Interviewer: The target is a DUF7673 domain-containing protein from Pseudomonadaceae, or possibly one domain of it: MQTDIDKDIAALEQVWQQVNECQRHREAVSRSGLPALARLVVVAQGHSGQSAVVGRFLLGLYNGPEYPLDLTSLRALDLELHNDCLAVLAMDWSPEREVHELIENGPAIWRAFVKRWG

The starting binder is an antibody Fv: VH: QVQLQQSGPRLVRPSQTLSLTCAISGDSVKSGIKFWSWIRQSPSRGLEWLGRTYYVILWINDYAVSVKSRITVNPDTSRNQFTLQLNSVTPEDTALYYCARYAFNFDDDDGEELYWGQGTLVTVSS VL: QSALTQPASVSGSPGQSITISCTGTSSDIADYGDVSWYQQHPDKAPKVLLYEDNKRPSGVSSRFSGSKSGNTASLTISGLQAEDQADYHCSSDEGSYNFVFGGGTKLTVL

Structure prediction before any mutation:
Amino acid sequence: MQTDIDKDIAALEQVWQQVNECQRHREAVSRSGLPALARLVVVAQGHSGQSAVVGRFLLGLYNGPEYPLDLTSLRALDLELHNDCLAVLAMDWSPEREVHELIENGPAIWRAFVKRWG
Amino acid sequence: QVQLQQSGPRLVRPSQTLSLTCAISGDSVKSGIKFWSWIRQSPSRGLEWLGRTYYVILWINDYAVSVKSRITVNPDTSRNQFTLQLNSVTPEDTALYYCARYAFNFDDDDGEELYWGQGTLVTVSS
Amino acid sequence: QSALTQPASVSGSPGQSITISCTGTSSDIADYGDVSWYQQHPDKAPKVLLYEDNKRPSGVSSRFSGSKSGNTASLTISGLQAEDQADYHCSSDEGSYNFVFGGGTKLTVL
């Protein structure tokens, strides 16, 4: 009885430590990922060749089966935009919210991305 | 009707900070994705975009490489305005400064609406 | 020197057509419709004449038209009028975080 209770307490403490580590990681990747996502959304609304690549990247995060991304297309991006894509991917490893849910009016914005880049 | 009203000093001494304010009426500095920008004009360099602030998930700043080390653009939602700070000015920063607003059009009508403030001539001199 | 090249000045007579060029790199000009044109009268803020290469905002005369060929964008003013005498600027959205402007062109109507 007492030994079984001690084992249960230790198991709960180990799970709690893992939850805390995941939460700290999620906070760290959001610090760089949220500004990166905001910048990419602005770029995807533009008209350049880089806008097309970023737009397709954002569609792939939204619906990968319907809008698969050619990974080598990311090679066409300036270094800052490429790093922004990596930061968003790092943030999206185990998301609590979809990328279009993070942005005011996001569903309408992604609908426009589908129309322009899909 | 969107209007932008500029204010700030017209004379700044070298090495000091140039500070300008752009008050907004007919719109909100935080609503929608709108680029609140500063542009300057001088006889030697013509029109020069300096930087912008805008809100998506959080406030984002973009600055021209030429001034990136000296510039700050700040929104102020409580007063519905945005500001320019340009540090360590020299006589080469003498220019007519404009604030401006533009926004994406999310519809197929790709109208870019660019609204300009009235302009502020800032002289950097001893 | 600016990233976009415009002639320093052009001139024309009333009723004629004139063209102002704006030349940049292939990444600045040859891609999507990201060139804008502005008219600026003395002591006034610039006013948008064209955006996305050739689109006119409401209230801009159809005498103003735009085109793009290779690395050069062009503003054409047909039926030149005295009130067209002004400075004209082009800009390009490089598809990243900032705009670039041309050096400006002074139009004189003779």

Where do they meet?

Designer: On a mostly helical surface. The heavy chain covers a hydrophobic patch around target P35, A38, V42 and I103, while the light chain reaches target H47, in a loop, and the helix carrying L81 and D84. Numbering runs sequentially along each chain, without an antibody scheme. Every structure and outcome here is computed, not measured.

Interviewer: What does light G95→A do in CDR-L3, where glycine only grazes target V43, S48, Q50 and L81?

Designer: It scores far above the start and becomes the incumbent. Alanine makes no lasting target contact, and light Y32 loses its packing against target S48, so contacts don't explain the gain. Alanine may restrict the loop's flexibility.

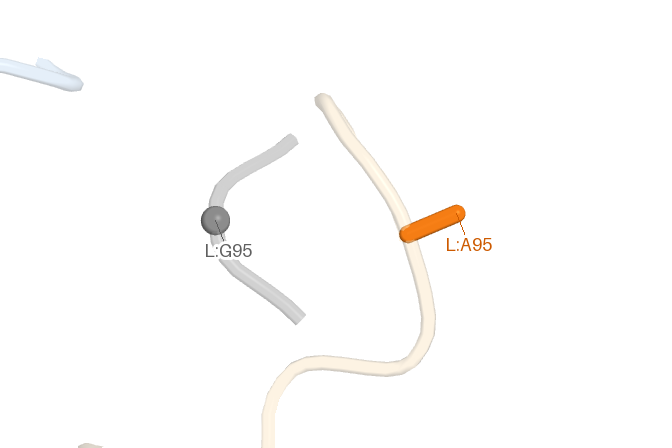
Light G95→A, with the old binder overlaid on the new pose, shows the old residue gray and the new orange, with no target residue (blue in other close-ups) near enough to draw. Each close-up shows one of several predicted models, with close polar atoms joined by dashes; some don't hold up in repeat predictions, and the text doesn't count them.

Interviewer: With alanine carried forward, what about light S96→R? That serine hydrogen-bonds to target D78.

Designer: The variant ranks lower. Arginine forms a salt bridge with the same aspartate, but perhaps that doesn't repay the cost of confining a long, flexible side chain.

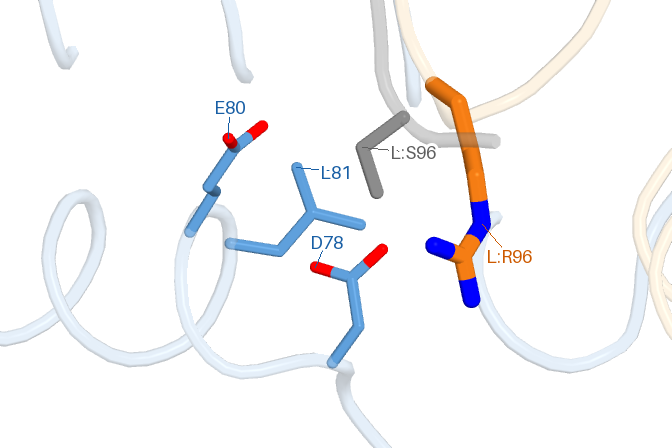
Light S96→R beside target D78, E80 and L81.

Interviewer: And light A95→N, where alanine has no stable partner on the target?

Designer: Computed binding goes down, so alanine stays. Asparagine only brushes target V43, Q50 and D78, while light S96 trades its bond to D78 for contact with V43. The larger residue probably disturbs the loop.

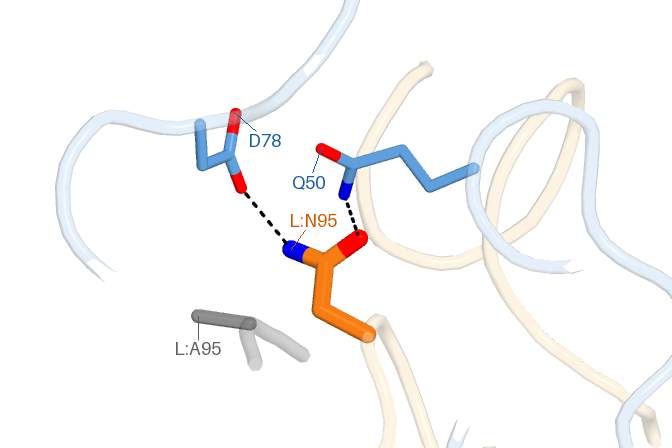
Light A95→N near target Q50 and D78, with the old binder overlaid on the new pose.

Interviewer: Heavy I60, in CDR-H2, rests against target P35, A38 and R39. How does I60→E fare?

Designer: It is a far poorer predicted binder. Glutamate hardly reaches target A38, and the light chain loses hydrogen bonds to target D78 and D84, though some packing appears elsewhere. Even with an arginine nearby, this spot seems to prefer a nonpolar side chain.

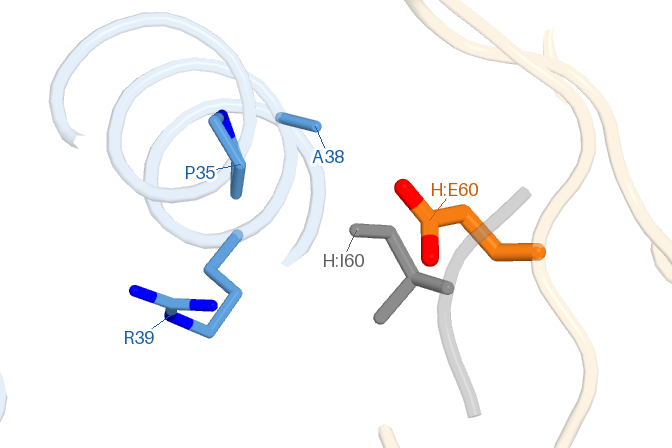
Heavy I60→E with target P35, A38 and R39.

Interviewer: In CDR-H3, heavy F106 lies against target Q45. What happens with F106→D?

Designer: It ranks about level, and the incumbent stays. Aspartate holds no consistent contact, suggesting that the ring contributes little in this design.

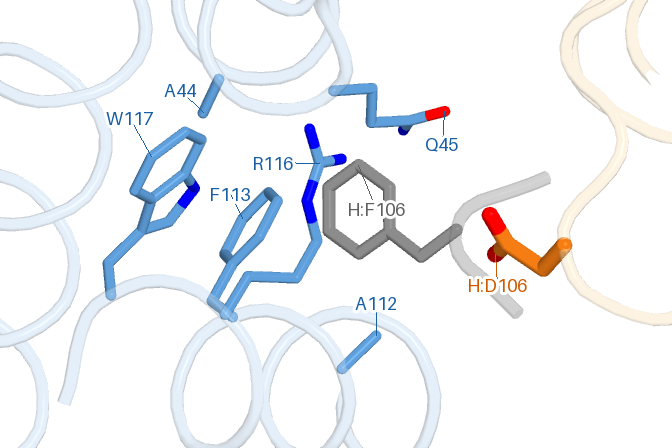
Heavy F106→D with target residues including Q45, F113 and R116.

Interviewer: What about heavy L58→R, at the CDR-H2 leucine covering target P35?

Designer: That is far less likely to bind, by the model. No reliable pose emerges, so I can only infer that a long, charged side chain suits the nonpolar proline surface poorly.

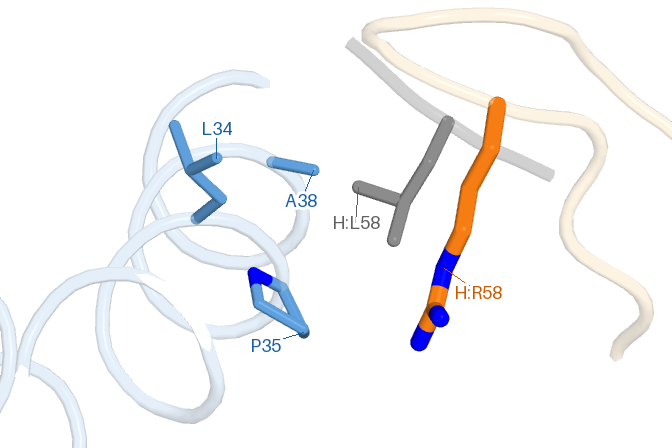
Heavy L58→R beside target L34, P35 and A38.

Interviewer: Light Y32, in CDR-L1, now just skims target S48, Q50 and D78. What does Y32→E do?

Designer: It scores below the incumbent. Glutamate meets target S48 and hydrogen-bonds to the G49 backbone, but light S96 loses its bond to target D78, and light Y97 comes off target R39 and V43. The local gain appears to cost more in CDR-L3.

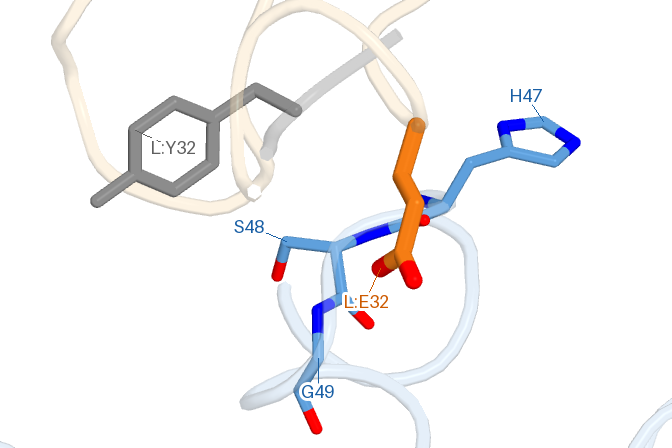
Light Y32→E near target H47, S48 and G49, with the old binder overlaid on the new pose.

Interviewer: Heavy Y54, in CDR-H2, sits on target V42. And Y54→W?

Designer: Computed binding goes down sharply, and the binder's placement becomes uncertain. Tryptophan is still aromatic, but its double ring may be too bulky against this helix.

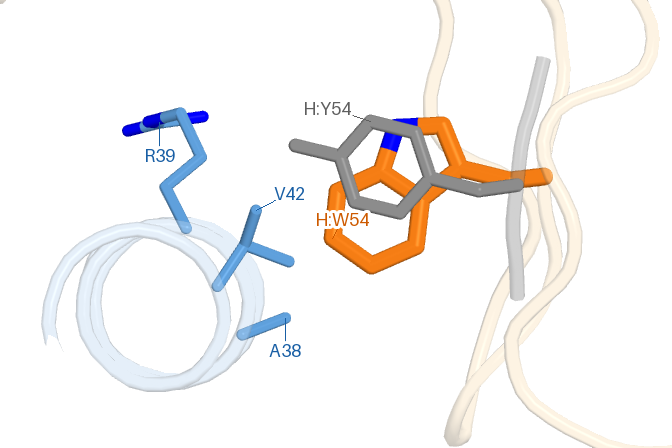
Heavy Y54→W with target A38, R39 and V42.

Interviewer: Light Y97, in CDR-L3, contacts target R39, V43, L81 and D84, and hydrogen-bonds to D84. What follows from Y97→E?

Designer: The variant ranks far lower. Glutamate keeps none of those contacts, and heavy I57 and I60 each lose some packing. It lacks the ring's broad surface, and target E80 and D84 probably repel it.

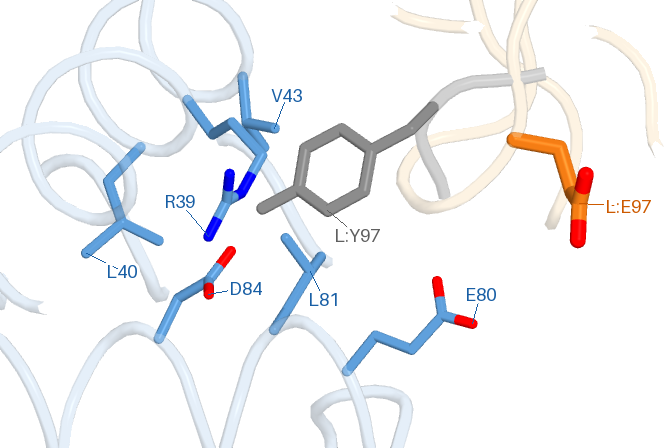
Light Y97→E among target R39, V43, E80, L81 and D84.

Interviewer: Light D34, in CDR-L1, lies against target H47 and hydrogen-bonds to both its backbone and side chain. How about D34→N?

Designer: It scores far below the incumbent. Asparagine still touches the histidine but makes neither bond. The pose shifts, and although the light G33 backbone picks up a bond to target H47, several other contacts go. Similar shape apparently cannot replace the carboxylate's charge and paired acceptor oxygens.

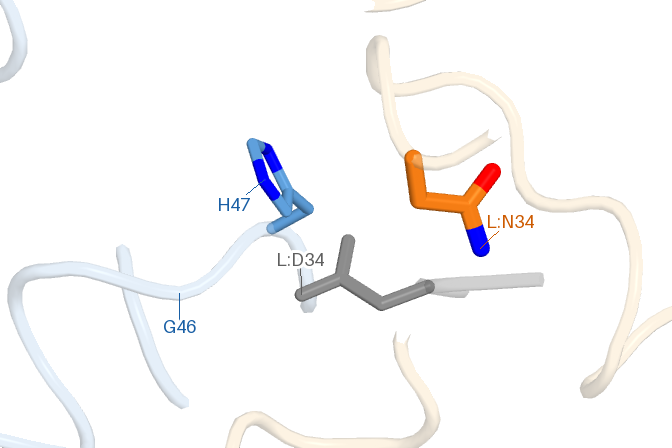
Light D34→N beside target G46 and H47.

Interviewer: Heavy I57, in CDR-H2, nestles among target L34, L37, A38, L102 and I103. What does I57→L give?

Designer: A poorer predicted binder. Leucine keeps target L34, L37 and I103 but loses A38 and L102. The two side chains are isomers, so the fit likely depends on where they branch.

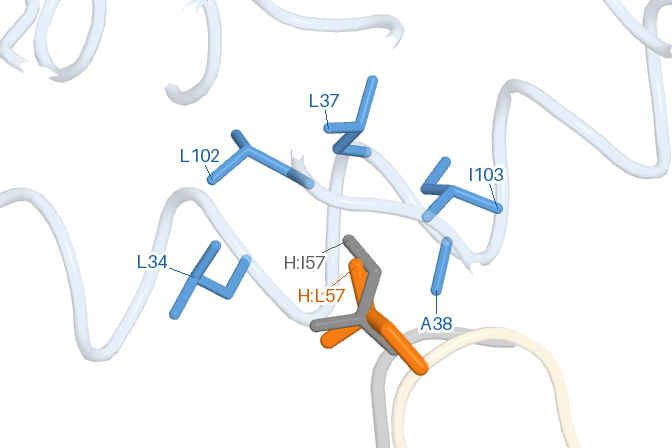
Heavy I57→L among target L34, L37, A38, L102 and I103.

Interviewer: Back at light D34, with its bonds to target H47, what about D34→S?

Designer: Computed binding goes down steeply. Serine touches the histidine without bonding to it, and light S96 loses its bond to target D78. A short, neutral hydroxyl seems an inadequate substitute for the carboxylate.

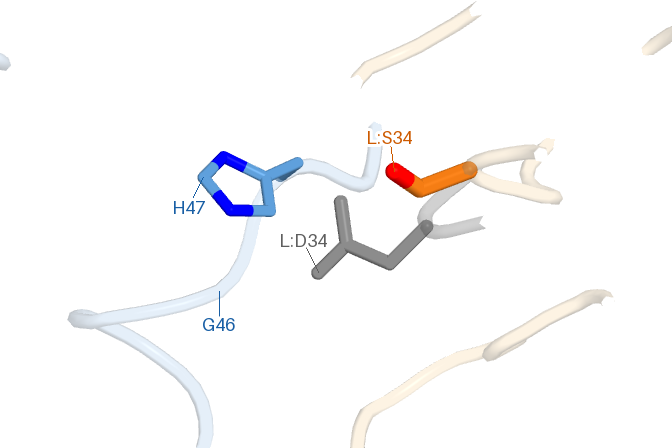
Light D34→S with target G46 and H47.

Interviewer: And light D34→L, facing the same histidine?

Designer: By the model, it is much less likely to bind, and there is no dependable pose to inspect. Leucine's side chain cannot hydrogen-bond, which fits the idea that all three replacements suffer from losing aspartate's bonds.

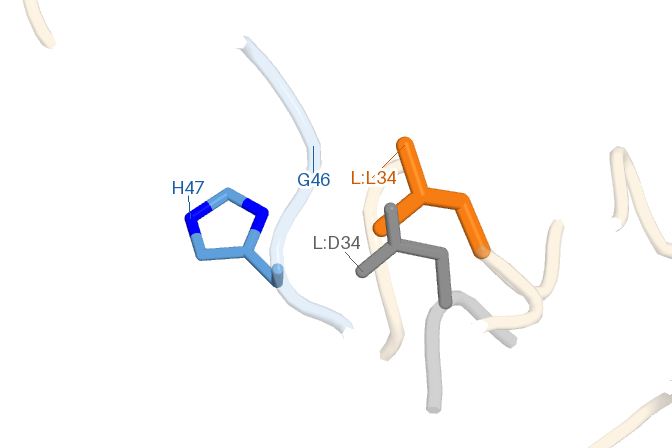
Light D34→L next to target G46 and H47.

Interviewer: How does heavy L58→I compare, where leucine covers target P35?

Designer: It ranks lower. Isoleucine still meets the proline, so the contacts offer no explanation. Taken with the arginine variant, this suggests that leucine's shape matters as well as its hydrophobicity.

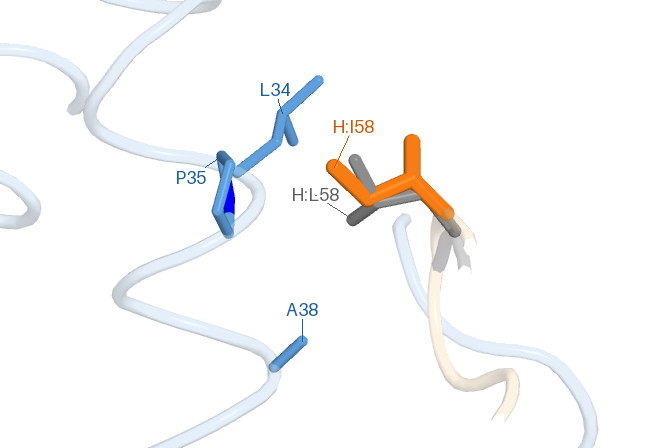
Heavy L58→I beside target L34, P35 and A38.

Interviewer: What about light Y97→Q, replacing the ring that spans target R39, V43, L81 and D84?

Designer: That scores below the incumbent. Glutamine only grazes target E80, and heavy I57 loses target A38. The setback is smaller than with glutamate, plausibly because both give up the ring but only glutamate adds a negative charge.

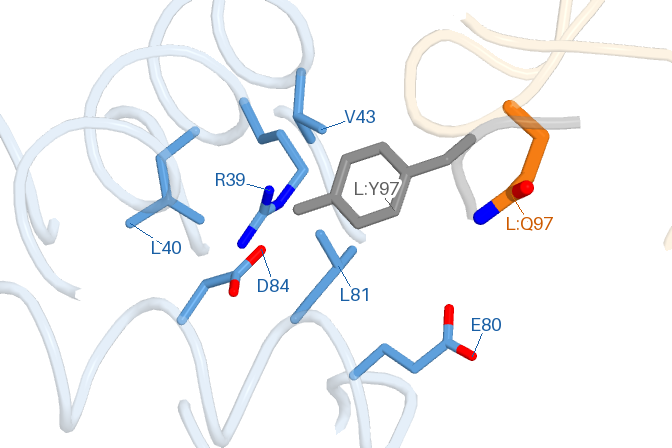
Light Y97→Q among target R39, V43, E80, L81 and D84.

Interviewer: Light E52, in CDR-L2, leans on target H47. What does E52→K do?

Designer: Computed binding goes up, and this variant becomes the incumbent. Lysine leans on the same histidine, so contacts alone don't account for it. Reversing the charge might ease the crowding of acidic groups, since light D34 also faces that histidine.

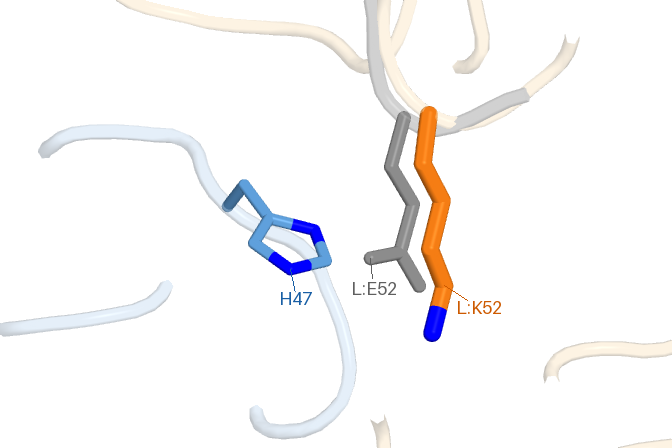
Light E52→K beside target H47.

Interviewer: On that background, what about heavy F104→L in CDR-H3, where phenylalanine touches target V42 and Q45?

Designer: It is a better predicted binder and takes over as incumbent. Leucine keeps target V42 and gives up Q45. A smaller hydrophobic residue may let the loop settle more comfortably against the helix.

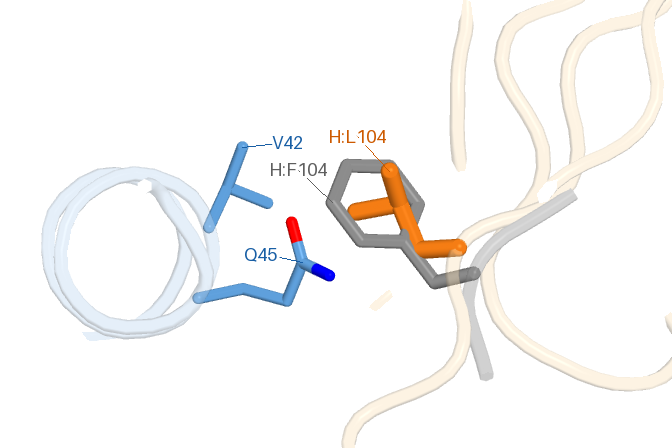
Heavy F104→L with target V42 and Q45.

Interviewer: Which design is best overall?

Designer: The one combining light G95→A, light E52→K and heavy F104→L, which ranks far higher than the start and has a confidently predicted interface: VH: QVQLQQSGPRLVRPSQTLSLTCAISGDSVKSGIKFWSWIRQSPSRGLEWLGRTYYVILWINDYAVSVKSRITVNPDTSRNQFTLQLNSVTPEDTALYYCARYALNFDDDDGEELYWGQGTLVTVSS VL: QSALTQPASVSGSPGQSITISCTGTSSDIADYGDVSWYQQHPDKAPKVLLYKDNKRPSGVSSRFSGSKSGNTASLTISGLQAEDQADYHCSSDEASYNFVFGGGTKLTVL

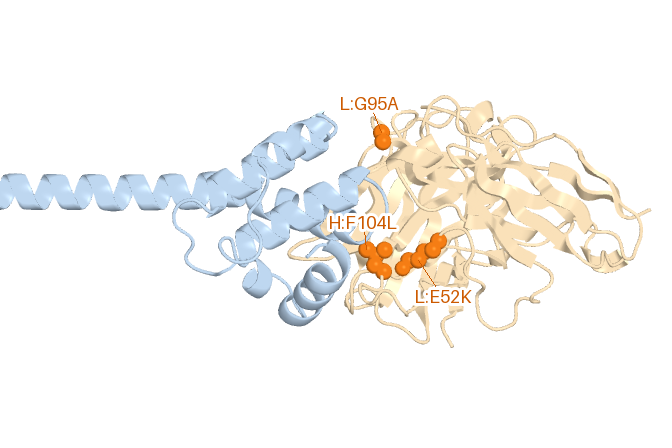
The whole final complex shows the target pale blue, the binder pale orange and the side chains that differ from the start as orange spheres.

Interviewer: So what does this target want from a binder?

Designer: The predictions favor closely fitted side chains on its hydrophobic patch: heavy I57 between target L34 and I103, heavy L58 and I60 over target P35, and heavy Y54 and L104 against target V42. On the light chain, they favor aspartate at 34 to bond with target H47, tyrosine at 97 to span two helices and bond with target D84, and serine at 96 beside target D78. They also prefer light A95 and K52, though neither adds a contact. Heavy F106 appears more tolerant, but that evidence precedes its broader packing in the final design.

They argue against charge at heavy 58 or 60, extra bulk at heavy 54, altered branching at heavy 57 or 58, and giving up the carboxylate of light D34 or the ring of light Y97. A new salt bridge or hydrogen bond need not improve predicted binding, particularly when contacts elsewhere are lost with it.